The target is a STAS/SEC14 domain-containing protein from Rufibacter.

Target sequence: MIIHSGIVTLDFDPDTEILVTEMPDVSHLAAPEVGFCLDVILDSIRGFHVEGLLLDATQSPEGAGDGANGDLARKFTEELGSTCVRKVARIGTADALGMQEAAQPQTIARPFFRDFATKPEGMRWLMDK

Starting nanobody, numbered sequentially along its chain: QVQLQESGGGLVQAGGSLRLSCAASERNIRVNRWGWFRQAPGREREFLAQIKSSDGSAYYAESVKDRTTISRDNAKNTVYLEMNNLNADDTGIYFCAASISSPSDPRKIKLYWGQGTQVTVSS

The predicted pose of the binder on its target:
């Protein structure tokens, strides 16, 4: 009930400048709780020199973030534009976080987003400079 | 392990005021951001307020901002919520949350949630 099994965890590696985040199962969170998790991630991005962001959403079932998180994802993406983040690897379903970004193929916007099935794949891409 | 403990809940009369506190269980930790939430029976969890520990900048939900204050005491690792002019819709479980840097490695951060405290507003 009150203690969420899916605690947000963040781990920054200054050698690679990659912040690895693990999102909880958001199907048990209301939109304001997801927003708070995203704000916590932004705090770390602004507190460290983060160039690569890995968002691991694999704890959430597909469709868990039904539409309600869309505004949160848009705001989060806008906030990233004012940071040093250049690449965002999303692991698992983007639908869970509402960060589909409508992957805007017609626009080239920083940061650059890419989806992966596994964390090692995302990490390899983030490390490719 | 860090635990968050809310206190100050209980029965409050309509029109009255609520003062909650939430303290982290360990000393020598760095809380980065605090939040307060609530959940009424049969309703979705609702954001109330959050505050950055570093500079005290606060953000409130529109629905409660005119009667709510969040504050923190960094020396005590404690966050407070004051809410005035209570009514029956304010009945529910109130939770704190905190993002906390690991004492051994400040690059590792976890988000913790409190157990919640019941607030019941009587008419």
């Amino acid at each position: 009930m009150i203690i969420h099994s899916g605690i947000v965890t963040l781990d920054f590696d200054p050698d690679t400048e990659i912040l690895v985040t693990e999102m909880p199962d958001v199907s048990h969170l209301a939109a304001p709780e997801v927003g708070f998790c995203l704000d916590v991630i932004l705090d770390s991005i602004r507190g460290f020199h983060v160039e690569g962001l890995l968002l691991d959403a694999t704890q959430s079932p597909e469709g868990a973030g039904d539409g309600a998180n869309g505004d949160l994802a848009r705001k989060f993406t806008e906030e990233l534009g004012s940071t040093c983040v250049r690449k965002v690897a999303r692991i698992g379903t983007a639908d869970a976080l509402g960060m589909q970004e409508a992957a805007q193929p017609q626009t080239i916007a920083r940061p650059f987003f890419r989806d992966f099935a596994t964390k090692p794949e995302g990490m390899r891409w983030l490390m490719d400079k | 392990q860090v635990q968050l403990q809310e206190s100050g809940g209980g029965l409050v009369q309509a029109g009255g005021s609520l003062r909650l506190s939430c303290a982290a269980s360990e000393r020598n930790i760095r809380v980065n951001r605090w939040g307060w939430f609530r959940q009424a029976p049969g309703r979705e969890r609702e954001f109330l307020a959050q505050i950055k520990s570093s500079d005290g900048s606060a953000y409130y939900a529109e629905s409660v901002k005119d009667r709510t204050t969040i504050s923190r005491d960094n020396a005590k690792n404690t966050v407070y919520l004051e809410m005035n002019n209570l009514n029956a819709d304010d009945t529910g479980i109130y939770f704190c949350a905190a993002s906390i840097s690991s004492p051994s490695d400040p690059r590792k951060i976890k988000l913790y949630w409190g157990q919640g405290t019941q607030v019941t507003v009587s008419s």

All structures, and every verdict on binding, are computed rather than measured.

Q: The nanobody gets alanine in place of Val31, serine in place of Arg33 and glycine in place of Pro106. Val31 has no steady contact, Arg33 lies against target Phe36 and salt-bridges to Asp43, and Pro106 grazes target Phe48. Would I regret ordering this?

A: Probably; predicted binding is far worse. No reliable complex emerges, perhaps because serine is too short to replace arginine's contacts.

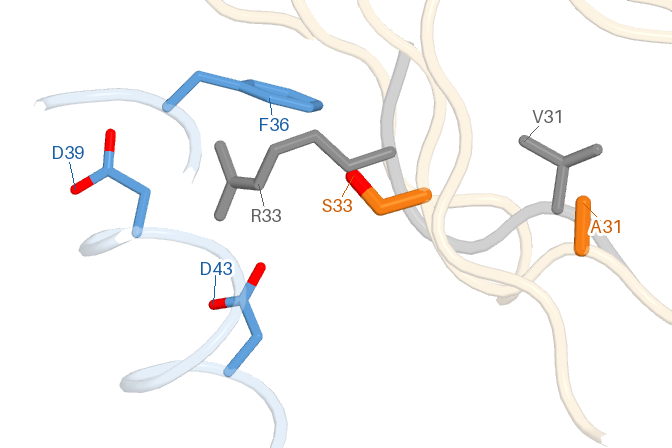
Serine in place of Arg33 and alanine in place of Val31 (old side chains gray, new orange), with target Phe36, Asp39 and Asp43 (blue). The close-ups each come from a single predicted structure, whose polar contacts are dashed; the description keeps to bonds found in a majority of the models.

Q: Is lysine in place of Arg33, with phenylalanine in place of Gly35, harmful or helpful? Arg33 contacts target Phe36 and Asp43, while Gly35 just brushes that Phe36.

A: Very harmful, by prediction. The nanobody has no dependable placement. Lysine keeps the charge, so crowding by the new ring is a plausible cause.

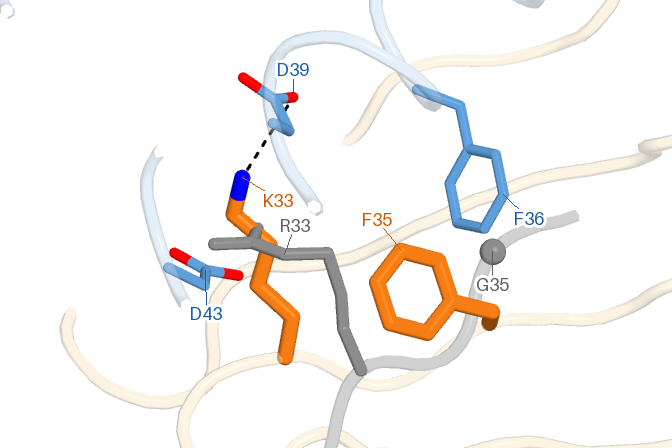
Lysine in place of Arg33 and phenylalanine in place of Gly35, with target Phe36, Asp39 and Asp43.

Q: This step puts asparagine in place of Arg33, isoleucine in place of Pro106 and tyrosine in place of Leu111. Arg33 meets target Phe36 and Asp43, and Pro106 skims target Phe48. Leu111, in CDR3, pairs its backbone with target Val8 and nestles against Val8, Phe36 and Cys37. What is the predicted effect on binding?

A: Decline, and a large one. The new contacts are uncertain, but tyrosine may fit poorly between the target's strand and helix.

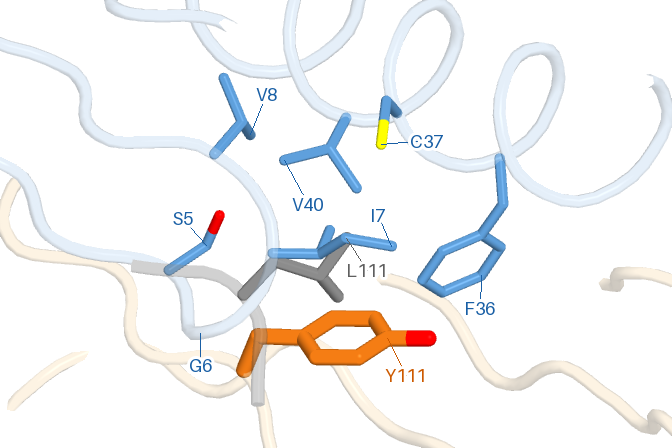
Tyrosine in place of Leu111, with target Val8, Phe36 and Cys37.

Q: Would I regret asparagine in place of Gly35, histidine in place of Arg107 and phenylalanine in place of Leu111? Gly35 and Leu111 border target Phe36. Arg107 shares a backbone hydrogen bond with target Phe12 and touches Phe12, Pro14 and Phe48.

A: Probably; modelled binding drops sharply. No trustworthy structure results, possibly because two residues near target Phe36 grow at once.

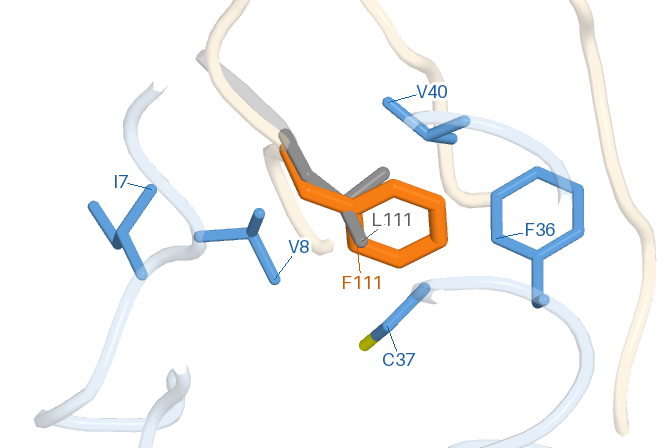
Phenylalanine in place of Leu111, overlaid on the earlier pose, with target Val8, Phe36 and Cys37.

Q: Do tyrosines in place of Arg33 and Ile109, with methionine in place of Leu111, harm or help? Ile109 meets target Leu10 through packing and a backbone bond, while Arg33 and Leu111 both touch target Phe36.

A: They are predicted to harm greatly. The pose is unresolved. Losing a salt bridge while reshaping two hydrophobic contacts may be too disruptive.

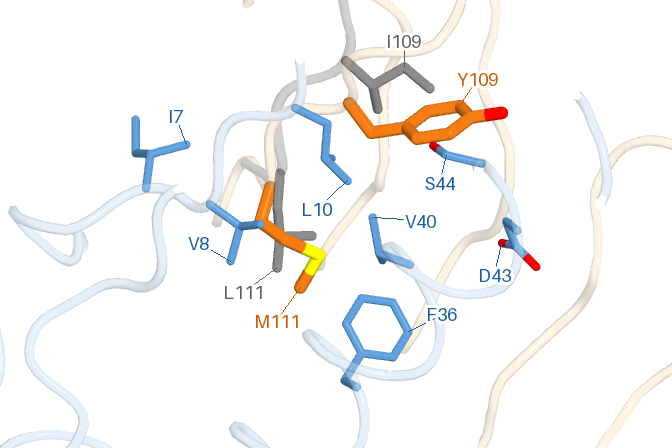
Methionine in place of Leu111 and tyrosine in place of Ile109, overlaid on the earlier pose, with target Val8, Leu10 and Phe36.

Q: Ile109 and Leu111 pair with the target's strand at Leu10 and Val8. Which word describes predicted binding with leucine in place of Ile109 and phenylalanine in place of Leu111?

A: Decline, a steep one. The model cannot settle on a complex. Both residues stay hydrophobic, which suggests that shape matters too.

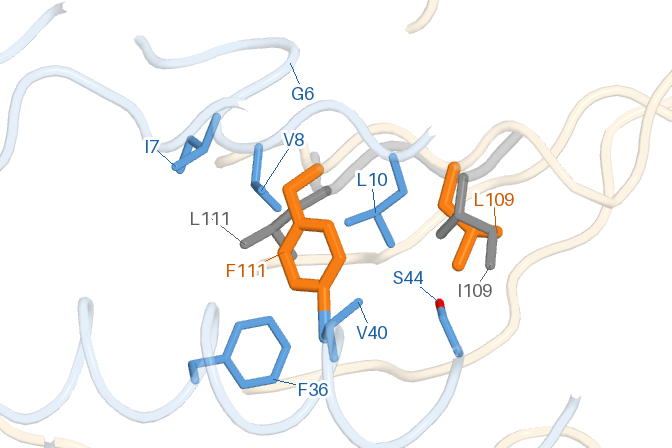
Phenylalanine in place of Leu111 and leucine in place of Ile109, with target Val8, Leu10 and Phe36.

Q: Gln50 and Ala97 rest on target Phe36, and Gln50 hydrogen-bonds to target Asp39. Would I regret isoleucine in place of Gln50 and tryptophan in place of Ala97?

A: Probably; expected binding is much poorer. No contacts can be assigned, but isoleucine cannot supply that hydrogen bond, and tryptophan may overfill alanine's space.

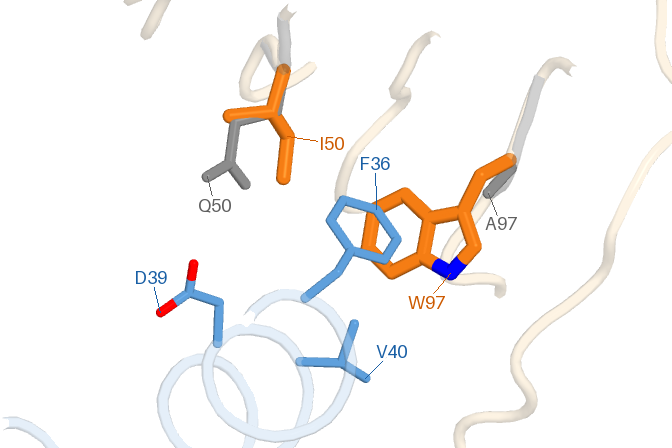
Isoleucine in place of Gln50 and tryptophan in place of Ala97, overlaid on the earlier pose, with target Phe36, Asp39 and Val40.

Q: Is tyrosine in place of Gly35, with asparagine in place of Ser99, harmful or helpful? Gly35 grazes target Phe36, and Ser99 sits against target Val40.

A: Severely harmful, in the model. No clear pose forms. Larger residues here may hold the nanobody away from the target's helix.

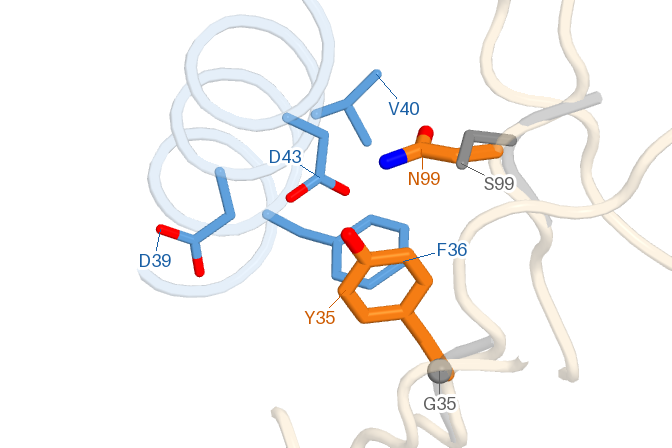
Asparagine in place of Ser99 and tyrosine in place of Gly35, overlaid on the earlier pose, with target Phe36 and Val40.

Q: Take leucine in place of Arg33, aspartate in place of Ser104 and arginine in place of Lys110. Arg33 engages target Phe36 and Asp43, Ser104 has no steady partner, and Lys110 touches target Thr9. What is the predicted consequence?

A: Improvement. All three edits enter the working design. Leu33 lies against target Phe36, Asp39 and Val40, while the nanobody's Lys52 takes over the salt bridge to Asp43. Arg110 touches target Ile7, Ile109 gains target Phe48, and Asp104 has no steady contact. Gln50 loses its bond to target Asp39, and the framework's Phe37 and Phe47 lose target Glu33 and Pro32, respectively. Leucine plausibly suits the helix's hydrophobic face, though its contribution is not isolated.

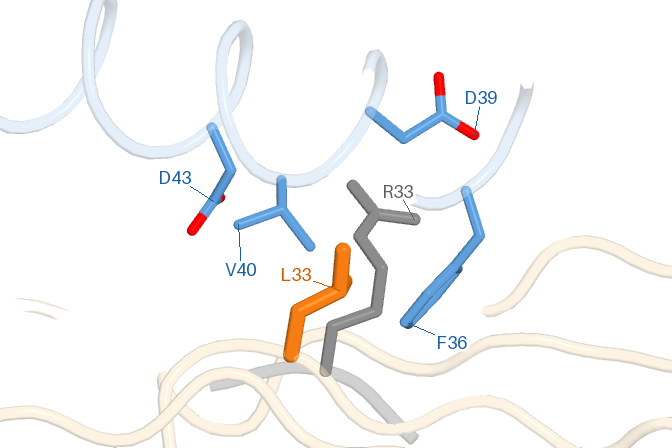
Leucine in place of Arg33, with target Phe36, Asp39, Val40 and Asp43.

Q: Would I regret lysine in place of Gly35, tyrosine in place of Ile109 and isoleucine in place of Leu111? Gly35 and Leu111 adjoin target Phe36, and Ile109 touches target Leu10 and Phe48.

A: Probably; computed binding falls far below the working design's. The arrangement is uncertain, but lysine may force bulk and charge into a tight hydrophobic spot.

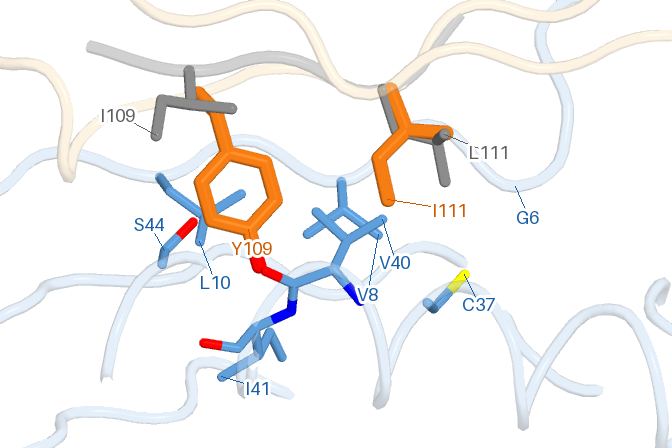
Isoleucine in place of Leu111 and tyrosine in place of Ile109, overlaid on the earlier pose, with target Val8, Leu10 and Val40.

Q: Are aspartates in place of Lys52 and Ser54 harmful or helpful? Lys52 salt-bridges to target Asp43, while Ser54 has no lasting contact.

A: Very harmful, by prediction. No credible complex appears. Two added acids together may repel target Asp43, although neither can be blamed alone.

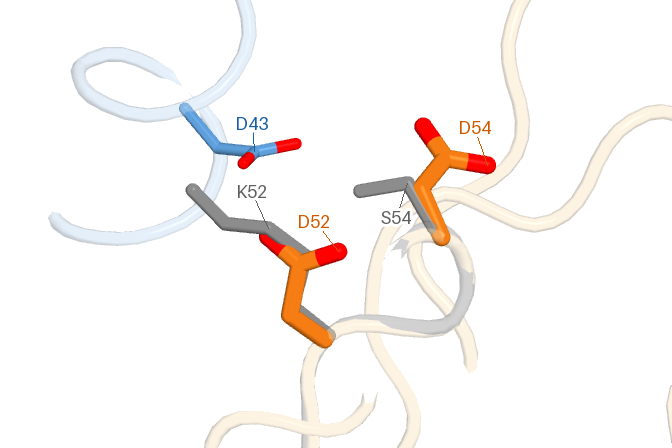
Aspartates in place of Lys52 and Ser54, overlaid on the earlier pose, with target Asp43.

Q: Lys52 pairs with target Asp43, and Leu111 touches target Val8, Phe36 and Cys37. What binding change is predicted for arginine in place of Lys52 and isoleucine in place of Leu111?

A: None, roughly, so the working design stays. Arg52 keeps the salt bridge. Ile111 touches target Phe36, Cys37 and Val40, and its backbone now bonds to target Ser5 and Gly6. Arg107's backbone likewise shifts from target Phe12 to Leu10. Conserved charge and hydrophobicity, with a strand pairing that can slide, may explain the tolerance.

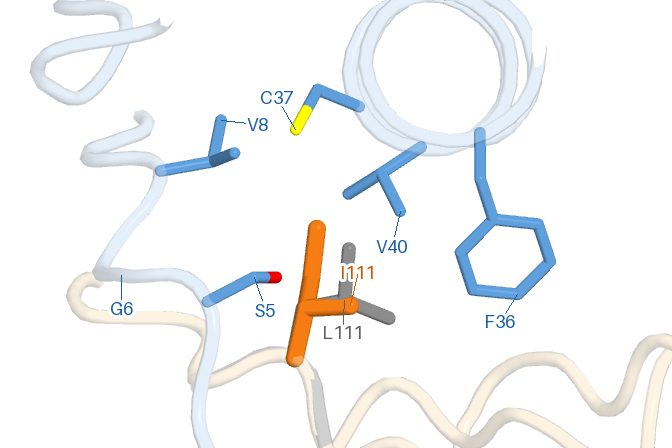
Isoleucine in place of Leu111, the old binder overlaid on the new pose, with target Ser5, Gly6, Phe36 and Val40.

Q: Would I regret aspartate in place of Ser99, proline in place of Arg110 and phenylalanine in place of Leu111? Their contacts include target Val40, Ile7 and Val8, respectively.

A: Probably; predicted binding is far weaker. No firm pose emerges. Proline could distort the paired strand, and aspartate is a poor match for valine.

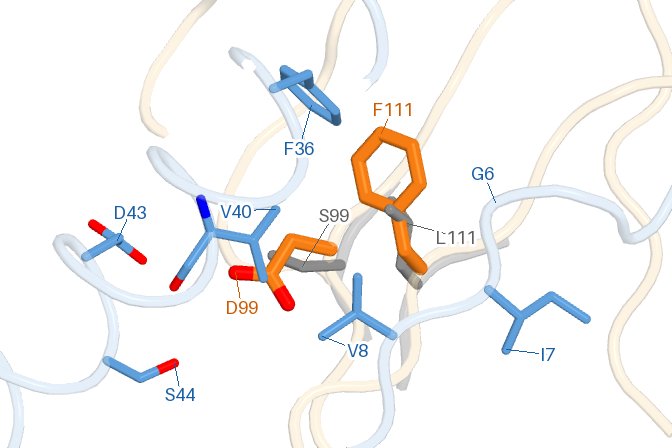
Phenylalanine in place of Leu111 and aspartate in place of Ser99, overlaid on the earlier pose, with target Val8, Phe36 and Val40.

Q: Do glutamates in place of Gly35 and Arg110, with valine in place of Leu111, harm or help? Arg110 touches target Ile7, and the other two border target Phe36.

A: They do great harm to modelled binding. The contacts cannot be trusted, but Glu35 may bury a charge and Val111 may leave a gap.

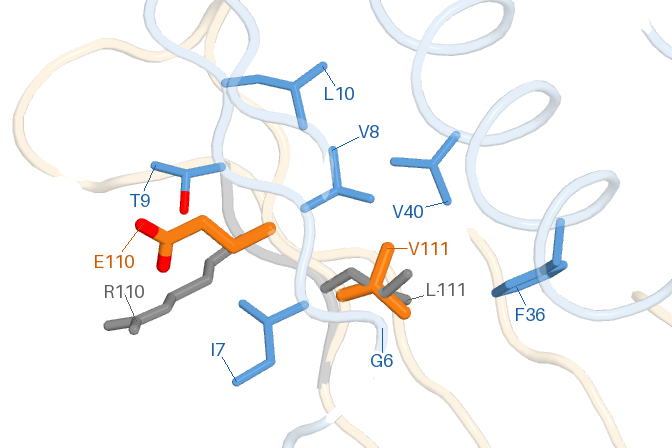
Valine in place of Leu111 and glutamate in place of Arg110, overlaid on the earlier pose, with target Ile7, Val8 and Phe36.

Q: Consider serine in place of Asn32, lysine in place of Gln50 and glutamine in place of Ser99. Asn32 skims target Asp43, Gln50 brushes target Phe36 and Asp39, and Ser99 meets target Val40. Which word sums up predicted binding?

A: Decline, by a wide margin. The complex is unresolved, perhaps because glutamine needs more room than serine's site offers.

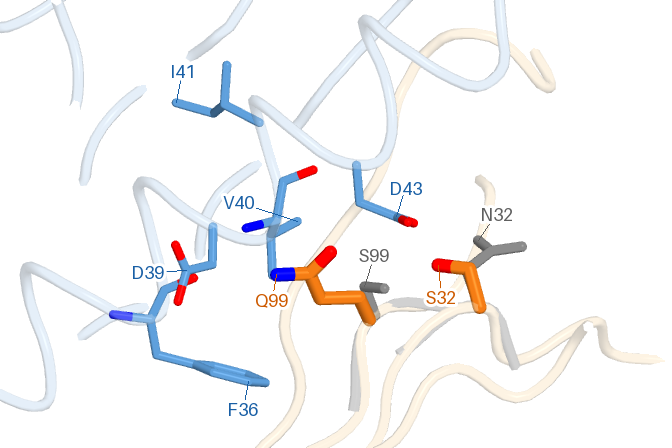
Glutamine in place of Ser99 and serine in place of Asn32, overlaid on the earlier pose, with target Phe36, Val40 and Asp43.

Q: Would I regret histidine in place of Asn28, aspartate in place of Lys52 and alanine in place of Ser99? Asn28 has no steady contact, Lys52 salt-bridges to target Asp43, and Ser99 touches target Val40.

A: No, predicted binding improves, and the working design takes all three. Ala99 rests on target Phe36, His28 has no steady partner, and Asp52 sits against the like-charged target Asp43. Leu33, Gln50 and Tyr59 gain packing with target Asp43, Asp39 and Arg46, respectively, while Arg107 leaves target Phe12. Small, nonpolar alanine may suit the helix. The contacts do not explain why Asp52 is tolerated here, but the Lys52 salt bridge appears dispensable.

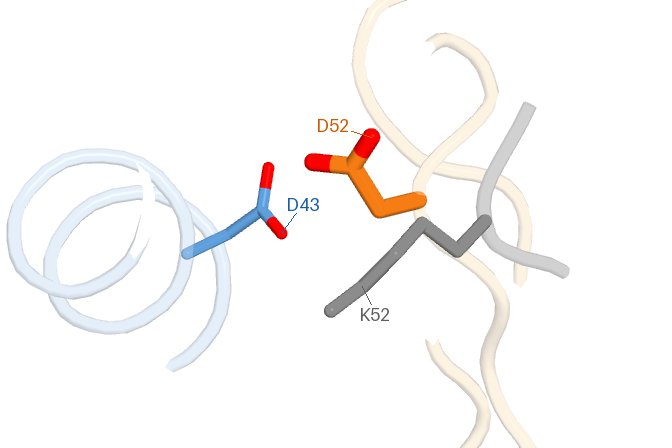
Aspartate in place of Lys52, with target Asp43.

Q: Is arginine in place of Tyr59, with serine in place of Arg110, harmful or helpful? Tyr59 lies against target Arg46 and hydrogen-bonds to it, and Arg110 touches target Ile7.

A: Helpful, by prediction, and both join the working design. Arg59 salt-bridges to target Glu79, despite lying near the positive target Arg46. Ser110 hydrogen-bonds to target His4, Gln50 regains its bond to target Asp39, and Arg45 and Phe95 reach target Met1. The new polar pairings may outweigh the repulsion, but neither edit can claim the credit alone.

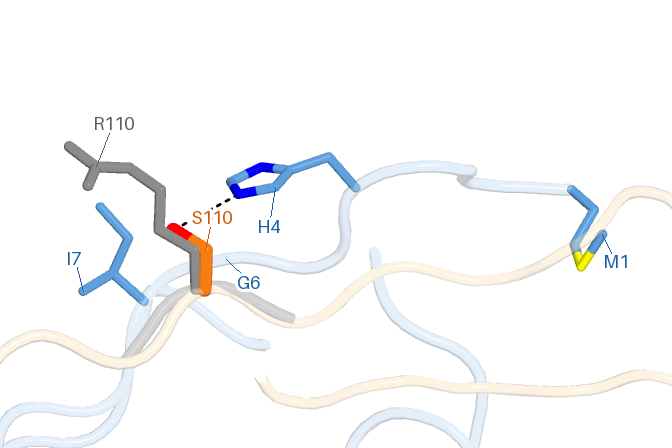
Serine in place of Arg110, with target Met1, His4, Gly6 and Ile7.

This working design is the best overall, with a confidently modelled interface and far better predicted binding than the start. It carries His28, Leu33, Asp52, Arg59, Ala99, Asp104 and Ser110.

Final sequence: QVQLQESGGGLVQAGGSLRLSCAASERHIRVNLWGWFRQAPGREREFLAQIDSSDGSARYAESVKDRTTISRDNAKNTVYLEMNNLNADDTGIYFCAAAISSPDDPRKISLYWGQGTQVTVSS

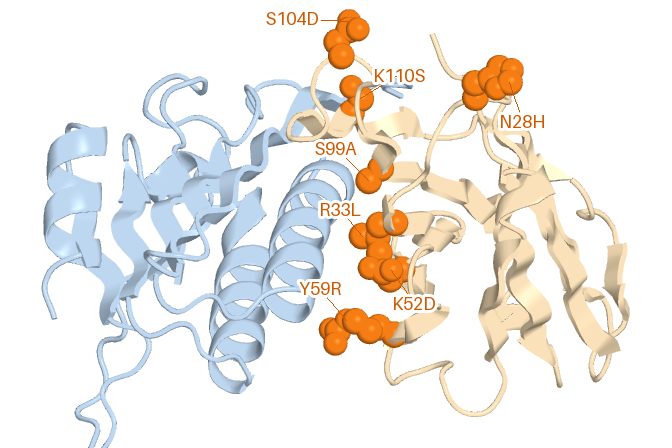
The final complex, with the target pale blue, the binder pale orange and side chains that differ from the start as orange spheres.

The predictions favor a binder that covers the target's helix around Phe36 and Val40 with closely fitting nonpolar residues: Leu33, Phe37 and the small Ala97 and Ala99. They also favor a CDR3 that pairs, backbone to backbone, with the target's N-terminal strand. In the final design, Arg107 bonds to target Leu10, Ile109 to target Val8, Leu111 to target Ser5 and Gly6, and framework Trp113 to target Ile3. Aliphatic side chains at 109 and 111 and the aromatic ring at 113 reach across to the helix. Polar partners complete the interface: Arg45 for target Glu33, Gln50 for target Asp39, Arg59 for target Glu79, Arg107 for target Asp11 and Ser110 for target His4.

Because edits always come in groups, the warnings for single positions are inferences. The predictions disfavor variants with larger residues in place of the binder's Gly35 or Ala97, anything bigger than serine at 99, tyrosine at 109, an aromatic ring at 111, or acids at both 52 and 54.